Designing a minibinder for an AbiEi antitoxin domain

How can a small helical protein grip a surface that mixes positively charged arginines with hydroxyl groups and nonpolar patches? Charged and polar groups give up water on binding, so they need well-placed partners, while nonpolar groups need a close fit. The surface here belongs to an AbiEi antitoxin C-terminal domain-containing protein from unclassified Elusimicrobiota. All structures and binding effects below are computed, and none has been measured.

Target sequence: MKQKKAIKGIEGRIIASIIHRGRGAVFFGTEFLNMGRPTAVRQALSRLARVGTIKRIGTSLYYYPSFNEKLGGELPPSADAVAQAIARRTDSKVVASGALAANLLGLSTQVPAQRVYLTDGPSRNINIGAYSLKFIHVAPRRMAAKGKISSLLFEALRYTKPENVNDDVIARLQKALPPEAKKQLRKDLRHGAIWMRPLLARIIGTGK

Starting binder, 67 residues: MSKEFYELKDYLQDEQAKIYFMPKKEAIKSFKKVDKYYDKQVKKNKFSKKELEILFDIMDSIDELVQ

In silico complex, binder last:
Amino acid sequence: MKQKKAIKGIEGRIIASIIHRGRGAVFFGTEFLNMGRPTAVRQALSRLARVGTIKRIGTSLYYYPSFNEKLGGELPPSADAVAQAIARRTDSKVVASGALAANLLGLSTQVPAQRVYLTDGPSRNINIGAYSLKFIHVAPRRMAAKGKISSLLFEALRYTKPENVNDDVIARLQKALPPEAKKQLRKDLRHGAIWMRPLLARIIGTGK
Amino acid sequence: MSKEFYELKDYLQDEQAKIYFMPKKEAIKSFKKVDKYYDKQVKKNKFSKKELEILFDIMDSIDELVQ
Repeated sequence: MKQKKAIKGIEGRIIASIIHRGRGAVFFGTEFLNMGRPTAVRQALSRLARVGTIKRIGTSLYYYPSFNEKLGGELPPSADAVAQAIARRTDSKVVASGALAANLLGLSTQVPAQRVYLTDGPSRNINIGAYSLKFIHVAPRRMAAKGKISSLLFEALRYTKPENVNDDVIARLQKALPPEAKKQLRKDLRHGAIWMRPLLARIIGTGK
Repeated sequence: MSKEFYELKDYLQDEQAKIYFMPKKEAIKSFKKVDKYYDKQVKKNKFSKKELEILFDIMDSIDELVQ
């Protein structure tokens, strides 16, 4: 939504960029270093935080608030927005894992208070009001699948014991996955655990 | 990482510790001096992207202390 003319100078360029990303955006201050000297960028972000335009939620980590009046006004930043900001900062991959992965794919109705992500970057913990993010560094083979949905599915199946992956679950996943995701999953099968591969083949729907 | 990076990082962390224990008015004055020195060192040296990110994070932490 373009409702404001940009203010001249570095603060104006930063505000315009933040507005363009939209309410709910999470970003590190260092993402703006292409716009000016480090001290000028930090001073602009500090002013924006002081006046309440953005909210500081960690070291160099900022949030452009979104709001919902029924939930008491200002919403906390989403786990995904924080995870994506960290992925950008560290030039890393992130994949939801554990209870979070199962919930995202509809294998569980439980929304976990601790949101677990696998990463090929550094491990870390971040608390965001009502929930926490835990990033766990894993060996490259754990994240070898090219498909994002492939990786998510592997993690959801690891959390959901094999005896709990029944025909209804398989049919639901077969129906829900788009054709391009199934195509990529076929290429990624060899990166899944050996016990998963018959289940994954059924989900793809090859029948063989 | 460069020798100049570690020297600046150590300086900033030392100043961070001193500022933590200062009354707010004194802390603000001290931080302005630190910020000026930081800016000068960043102009003088060619720090890598990773070095700049670490230094930026320290400065952001001190900025939060003095708000």

Replacements are always in the binder. Each mutant is made from and compared with the working design, the best so far, which at first is the starting binder.

1. What does D39L+Q67H do? In binder helix 2, D39 forms a salt bridge with target R37 and touches target T39. Q67, at the binder's end, hydrogen-bonds to target S46. Result: The modelled interface deteriorates sharply, and no reliable placement emerges. Leucine cannot pair with arginine's charge, a plausible cause, though histidine may contribute.

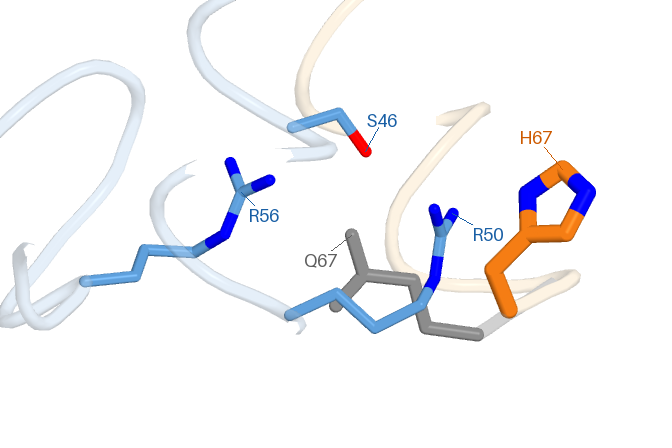
Q67H near target S46, R50 and R56, with the old side chain gray, the new one orange and target residues blue, as in all close-ups. Here and below, any dashes link polar atoms that lie close in one sampled model; the description keeps to bonds found in a majority of the models.

2. How does D57E+D63E fare in helix 3? D57 touches target T59, hydrogen-bonds to target S60 and pairs with target R89. D63 pairs with target R42 and hydrogen-bonds to target S46. Result: This mutant badly underperforms in silico, with no dependable binding geometry. Both charges are kept, so the extra length at one or both positions is the likely problem.

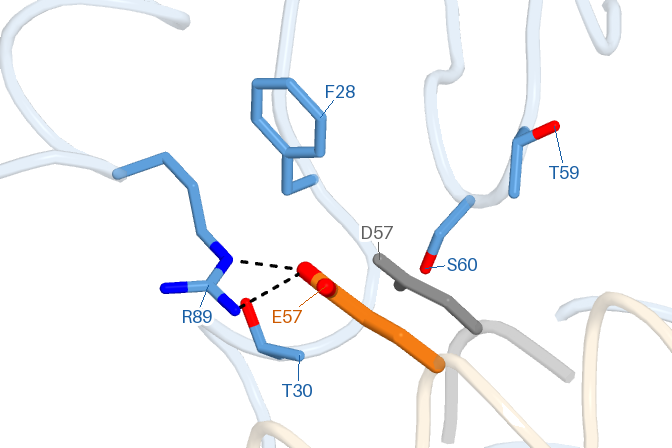
D57E near target T59, S60 and R89.

3. What follows from Q16T+V42T? Q16, in helix 1, has no lasting target contact, while V42, in helix 2, rests against target P38. Result: The modelled interface improves, and this becomes the working design. Neither threonine touches the target consistently, so the contacts leave the gain unexplained.

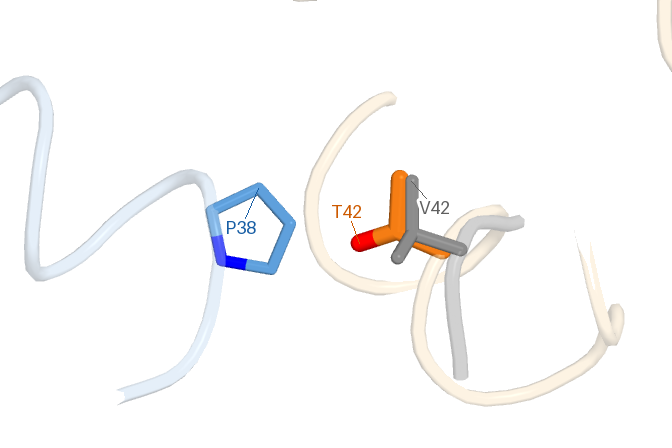
V42T near target P38.

4. What about E53D+D60S in helix 3? E53 touches target T30 and pairs with target R89. D60 pairs with target R56 and hydrogen-bonds to the target's Y62 and S60 backbone. Result: The mutant falls far behind in silico. D53 keeps the salt bridge and hydrogen-bonds to target T30. The new serine makes a backbone hydrogen bond with target R56 but loses the aspartate's salt bridge and hydrogen bonds, and binder D63 lets go of target S46. Losing this polar network probably outweighs the bonds gained, including some in helix 2.

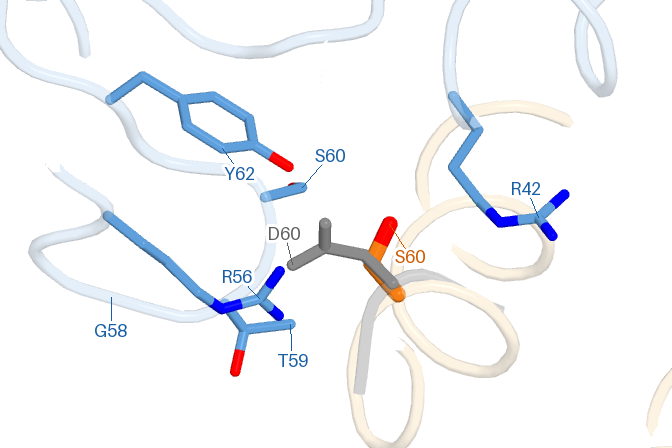
D60S near target R56, S60 and Y62.

5. How does E53L+F56Y compare? E53 pairs with target R89, and F56, also in helix 3, nestles among target G29, T30, L33, P38, V41, R42 and S60. Result: The modelled interface deteriorates. L53 touches target T30 and R89 without a salt bridge, and Y56 loses target P38 and V41. The hydroxyl may suit this partly nonpolar pocket poorly, but the missing charge could also matter.

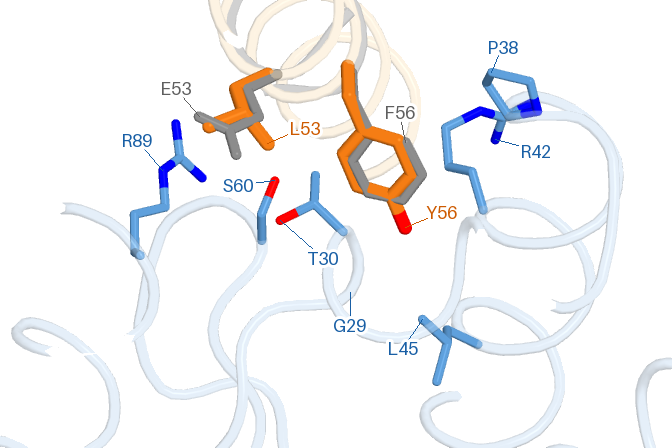
F56Y and E53L near target T30, P38, R42 and R89.

6. What happens with K43M+F56L? K43, in helix 2, lies against target R37, positive charge beside positive charge. F56 occupies the pocket just described. Result: The mutant underperforms in silico by a wide margin. M43 keeps its contact without the repulsion, but L56 no longer reaches target L33, P38, V41 or S60. An underfilled pocket is the likelier explanation.

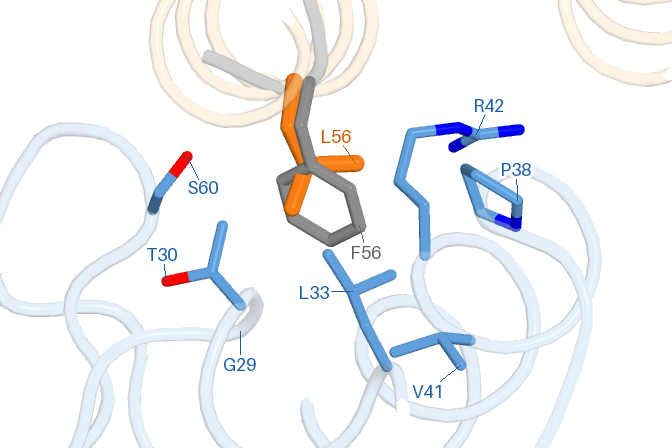
F56L among target G29, T30, L33, P38, V41 and R42.

7. Where does Y11F+K43R lead? Y11, in helix 1, makes no regular contact with the target, and K43 adjoins target R37. Result: The modelled interface is essentially unchanged, so neither replacement is kept. F11 also lacks a steady partner, and R43 preserves both the contact and the like-charge pairing, consistent with two conservative swaps.

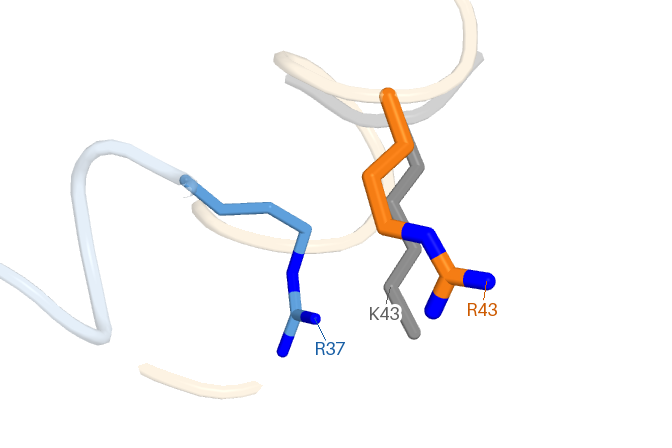
K43R beside target R37.

8. And K43R+S61E? K43 still adjoins target R37, while S61, in helix 3, only grazes target T59. Result: This mutant outperforms the working design in silico and takes its place. R43 behaves as before, and the longer E61 settles against target T59. That contact may explain the gain, since K43R brought no evident benefit in mutant 7, although S61E is not tested alone.

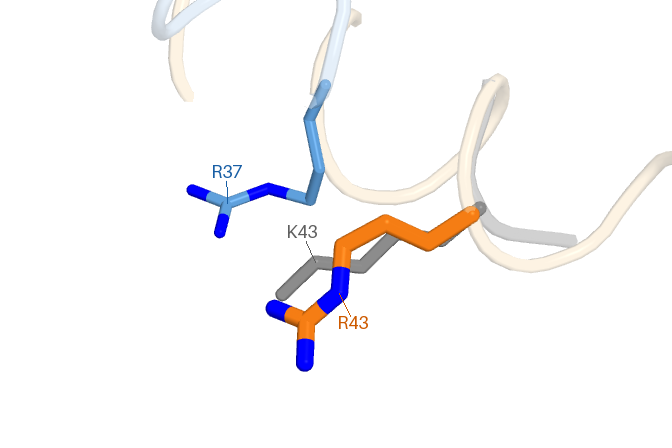
K43R alongside target R37.

9. What is the effect of L12Q+D63E? L12, in helix 1, has no persistent target contact. D63 pairs with target R42 and hydrogen-bonds to target S46. Result: The modelled interface improves, and both replacements are carried forward. Q12 has no steady contact, and E63 keeps both bonds. Binder E61 gains a hydrogen bond to target T59, binder E64 a salt bridge with target R56, and binder T42 a contact with target P38, while binder F31 leaves target R42. A small repositioning may be responsible. Tolerance of E63 here also points to D57E as the trouble in mutant 2.

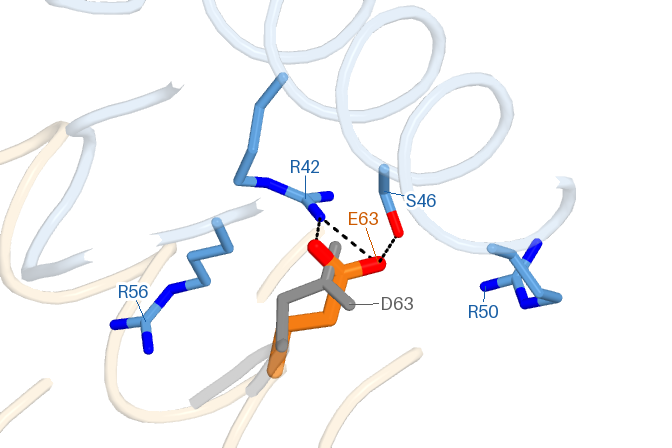
D63E near target R42 and S46.

10. What comes of D39L+F56I? D39 pairs with target R37, and F56 fills the pocket by target L33 and V41. Result: Performance in silico drops steeply, and the binder cannot be placed with confidence. Leucine removes a salt bridge, and branched isoleucine is a poor copy of a flat ring. Either could suffice.

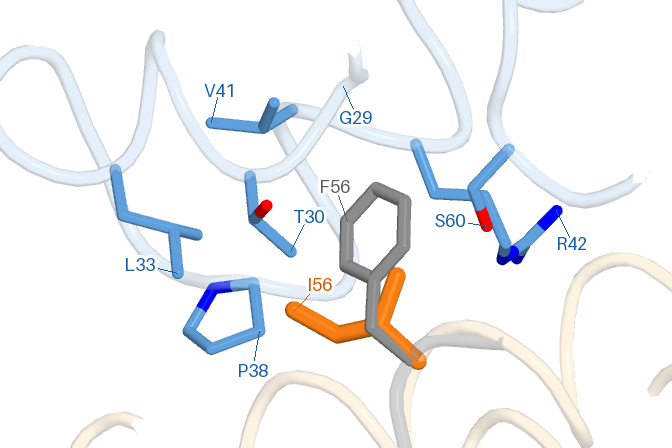
F56I, overlaid on the earlier design's pose, among target L33, P38, V41 and R42.

11. How does K49R+D57Y fare? K49, in helix 3, brushes target R89 and D91. D57 bonds with target S60 and R89 and touches target T59. Result: The modelled interface deteriorates greatly. R49 hydrogen-bonds to the target's N34 and T30 backbone. Y57 lies against the aspartate's partners but loses its hydrogen bond and salt bridge, and binder F56 slips off target S60. Position 57 appears to need a compact acid.

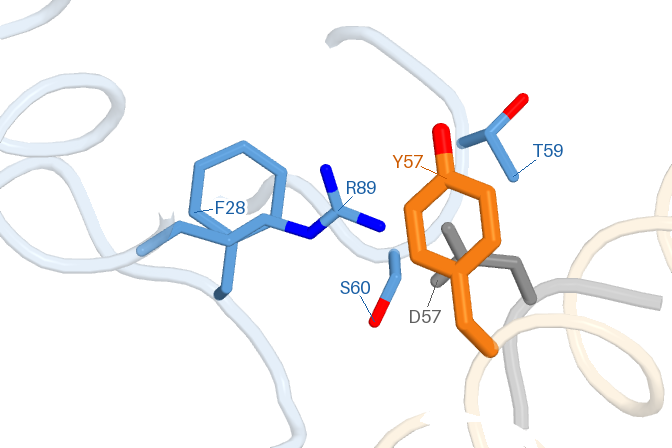
D57Y near target T59, S60 and R89.

12. What does D60E+E61Y do? D60 bonds with the target's R56, Y62 and S60 backbone, and E61 hydrogen-bonds to target T59. Result: The mutant severely underperforms in silico. E60 keeps target R56 and Y62 but loses the backbone bond, and Y61 finds no stable partner. Binder F56 and D57 also shed contacts, suggesting that one or both larger side chains disturb the seating of helix 3.

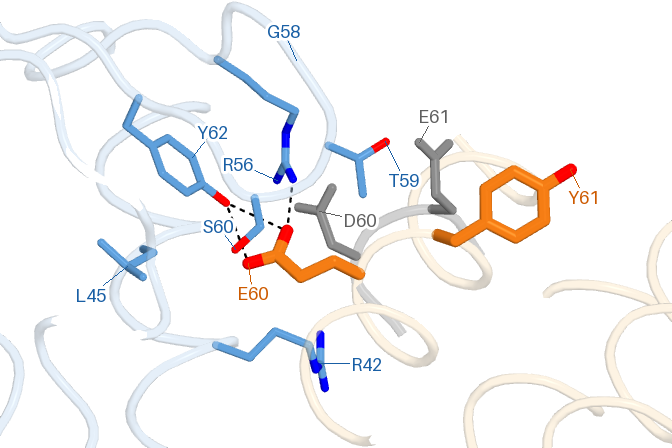
D60E and E61Y near target R56, T59, S60 and Y62.

13. What about D35K+E53K? D35, in helix 2, pairs with target R42 and hydrogen-bonds to target T39 and Q43. E53 now rests against target T30 and R89. Result: The modelled interface deteriorates drastically, leaving no trustworthy arrangement. Both replacements put positive charge where an acid faced an arginine, so repulsion is a likely cause.

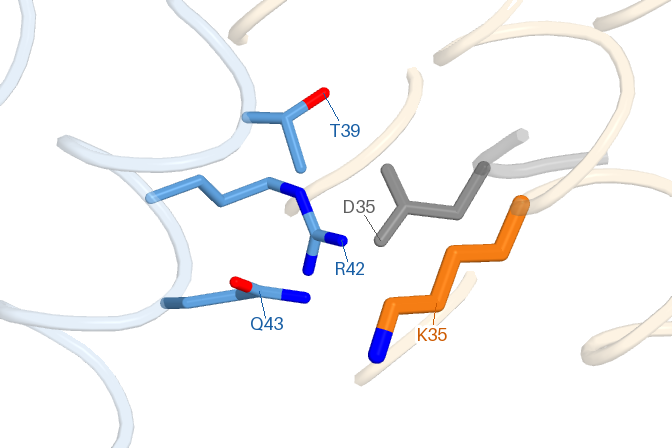
D35K near target T39, R42 and Q43.

14. What happens with D39G+E61L? D39 pairs with target R37, and E61 hydrogen-bonds to target T59. Result: The mutant does much worse in silico, and its position on the target is uncertain. Neither new residue can make those side-chain bonds, and glycine may also loosen helix 2. Every mutant lacking D39 has fared this way, though always with a second replacement.

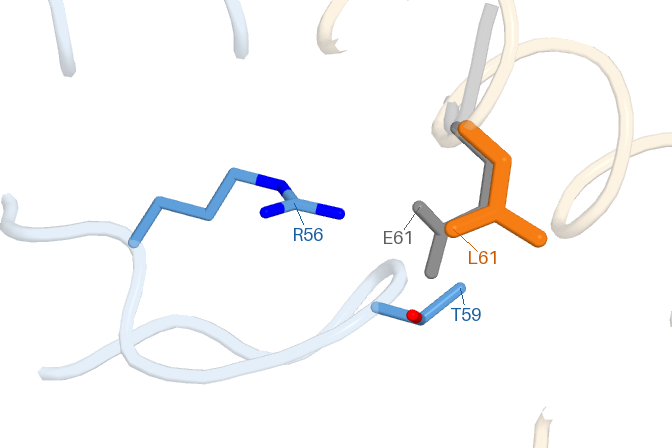
E61L near target R56 and T59.

15. How does F31E+E63Y compare? F31, in helix 2, now only skims target R42. E63 pairs with that arginine and hydrogen-bonds to target S46. Result: The mutant underperforms in silico. E31 forms a salt bridge with target R42, while Y63 touches target R42 and S46 without either former bond. The new bridge apparently cannot make up for these losses, and removing phenylalanine may carry its own cost.

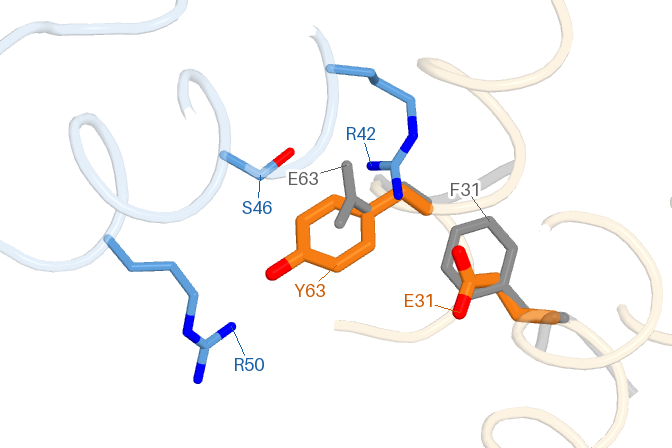
E63Y and F31E near target R42 and S46.

16. What follows from K49R+E63D? K49 lightly contacts target R89 and D91, and E63 bonds with target R42 and S46. Result: The modelled interface holds about level, and the working design stays. R49 touches target L33 and hydrogen-bonds to the target's T30 backbone, while D63 keeps both bonds. Either acid seems acceptable at 63, and tolerance of R49 implicates D57Y in mutant 11.

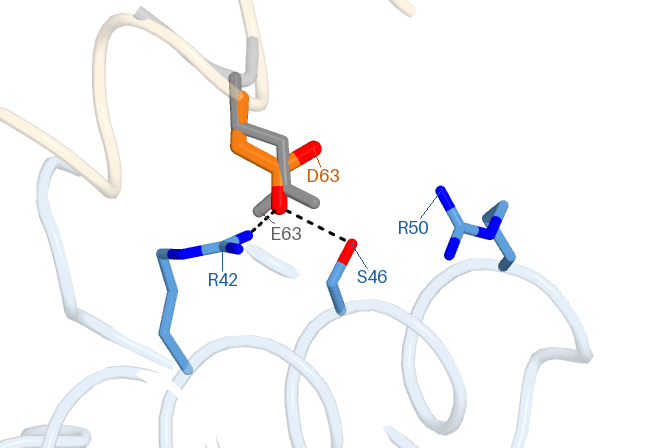
E63D near target R42 and S46.

The best design overall is mutant 9, carrying L12Q+Q16T+V42T+K43R+S61E+D63E. It far outperforms the starting binder in silico, and its interface is predicted with confidence.

Final sequence: MSKEFYELKDYQQDETAKIYFMPKKEAIKSFKKVDKYYDKQTRKNKFSKKELEILFDIMDEIEELVQ

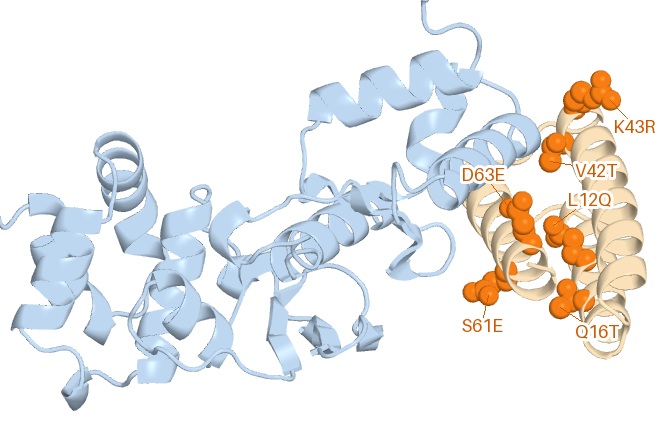
The final complex, with the target pale blue, the binder pale orange and side chains that differ from the start as orange spheres.

What does this target want? The predictions favor a phenylalanine surrounded by well-placed acids, although paired replacements make each position's share an inference. Binder F56 fills the pocket lined by target L33, P38 and V41. In binder helix 2, D35 pairs with target R42 and D39 with target R37, while Y38, never varied, covers target P38 and T39. In helix 3, short aspartates suit position 57, facing target S60 and R89, and position 60, facing target R56 and Y62. Glutamate is favored at binder 61, where it reaches target T59, and either acid serves at binder 63, between target R42 and S46. Binder E53 lies against target R89, and binder E64 pairs with target R56. Lysine and arginine both appear tolerated at binder 43 and 49. The predictions argue against shrinking or hydroxylating F56, lengthening D57 or D60, and trading the interface acids for neutral or positive side chains.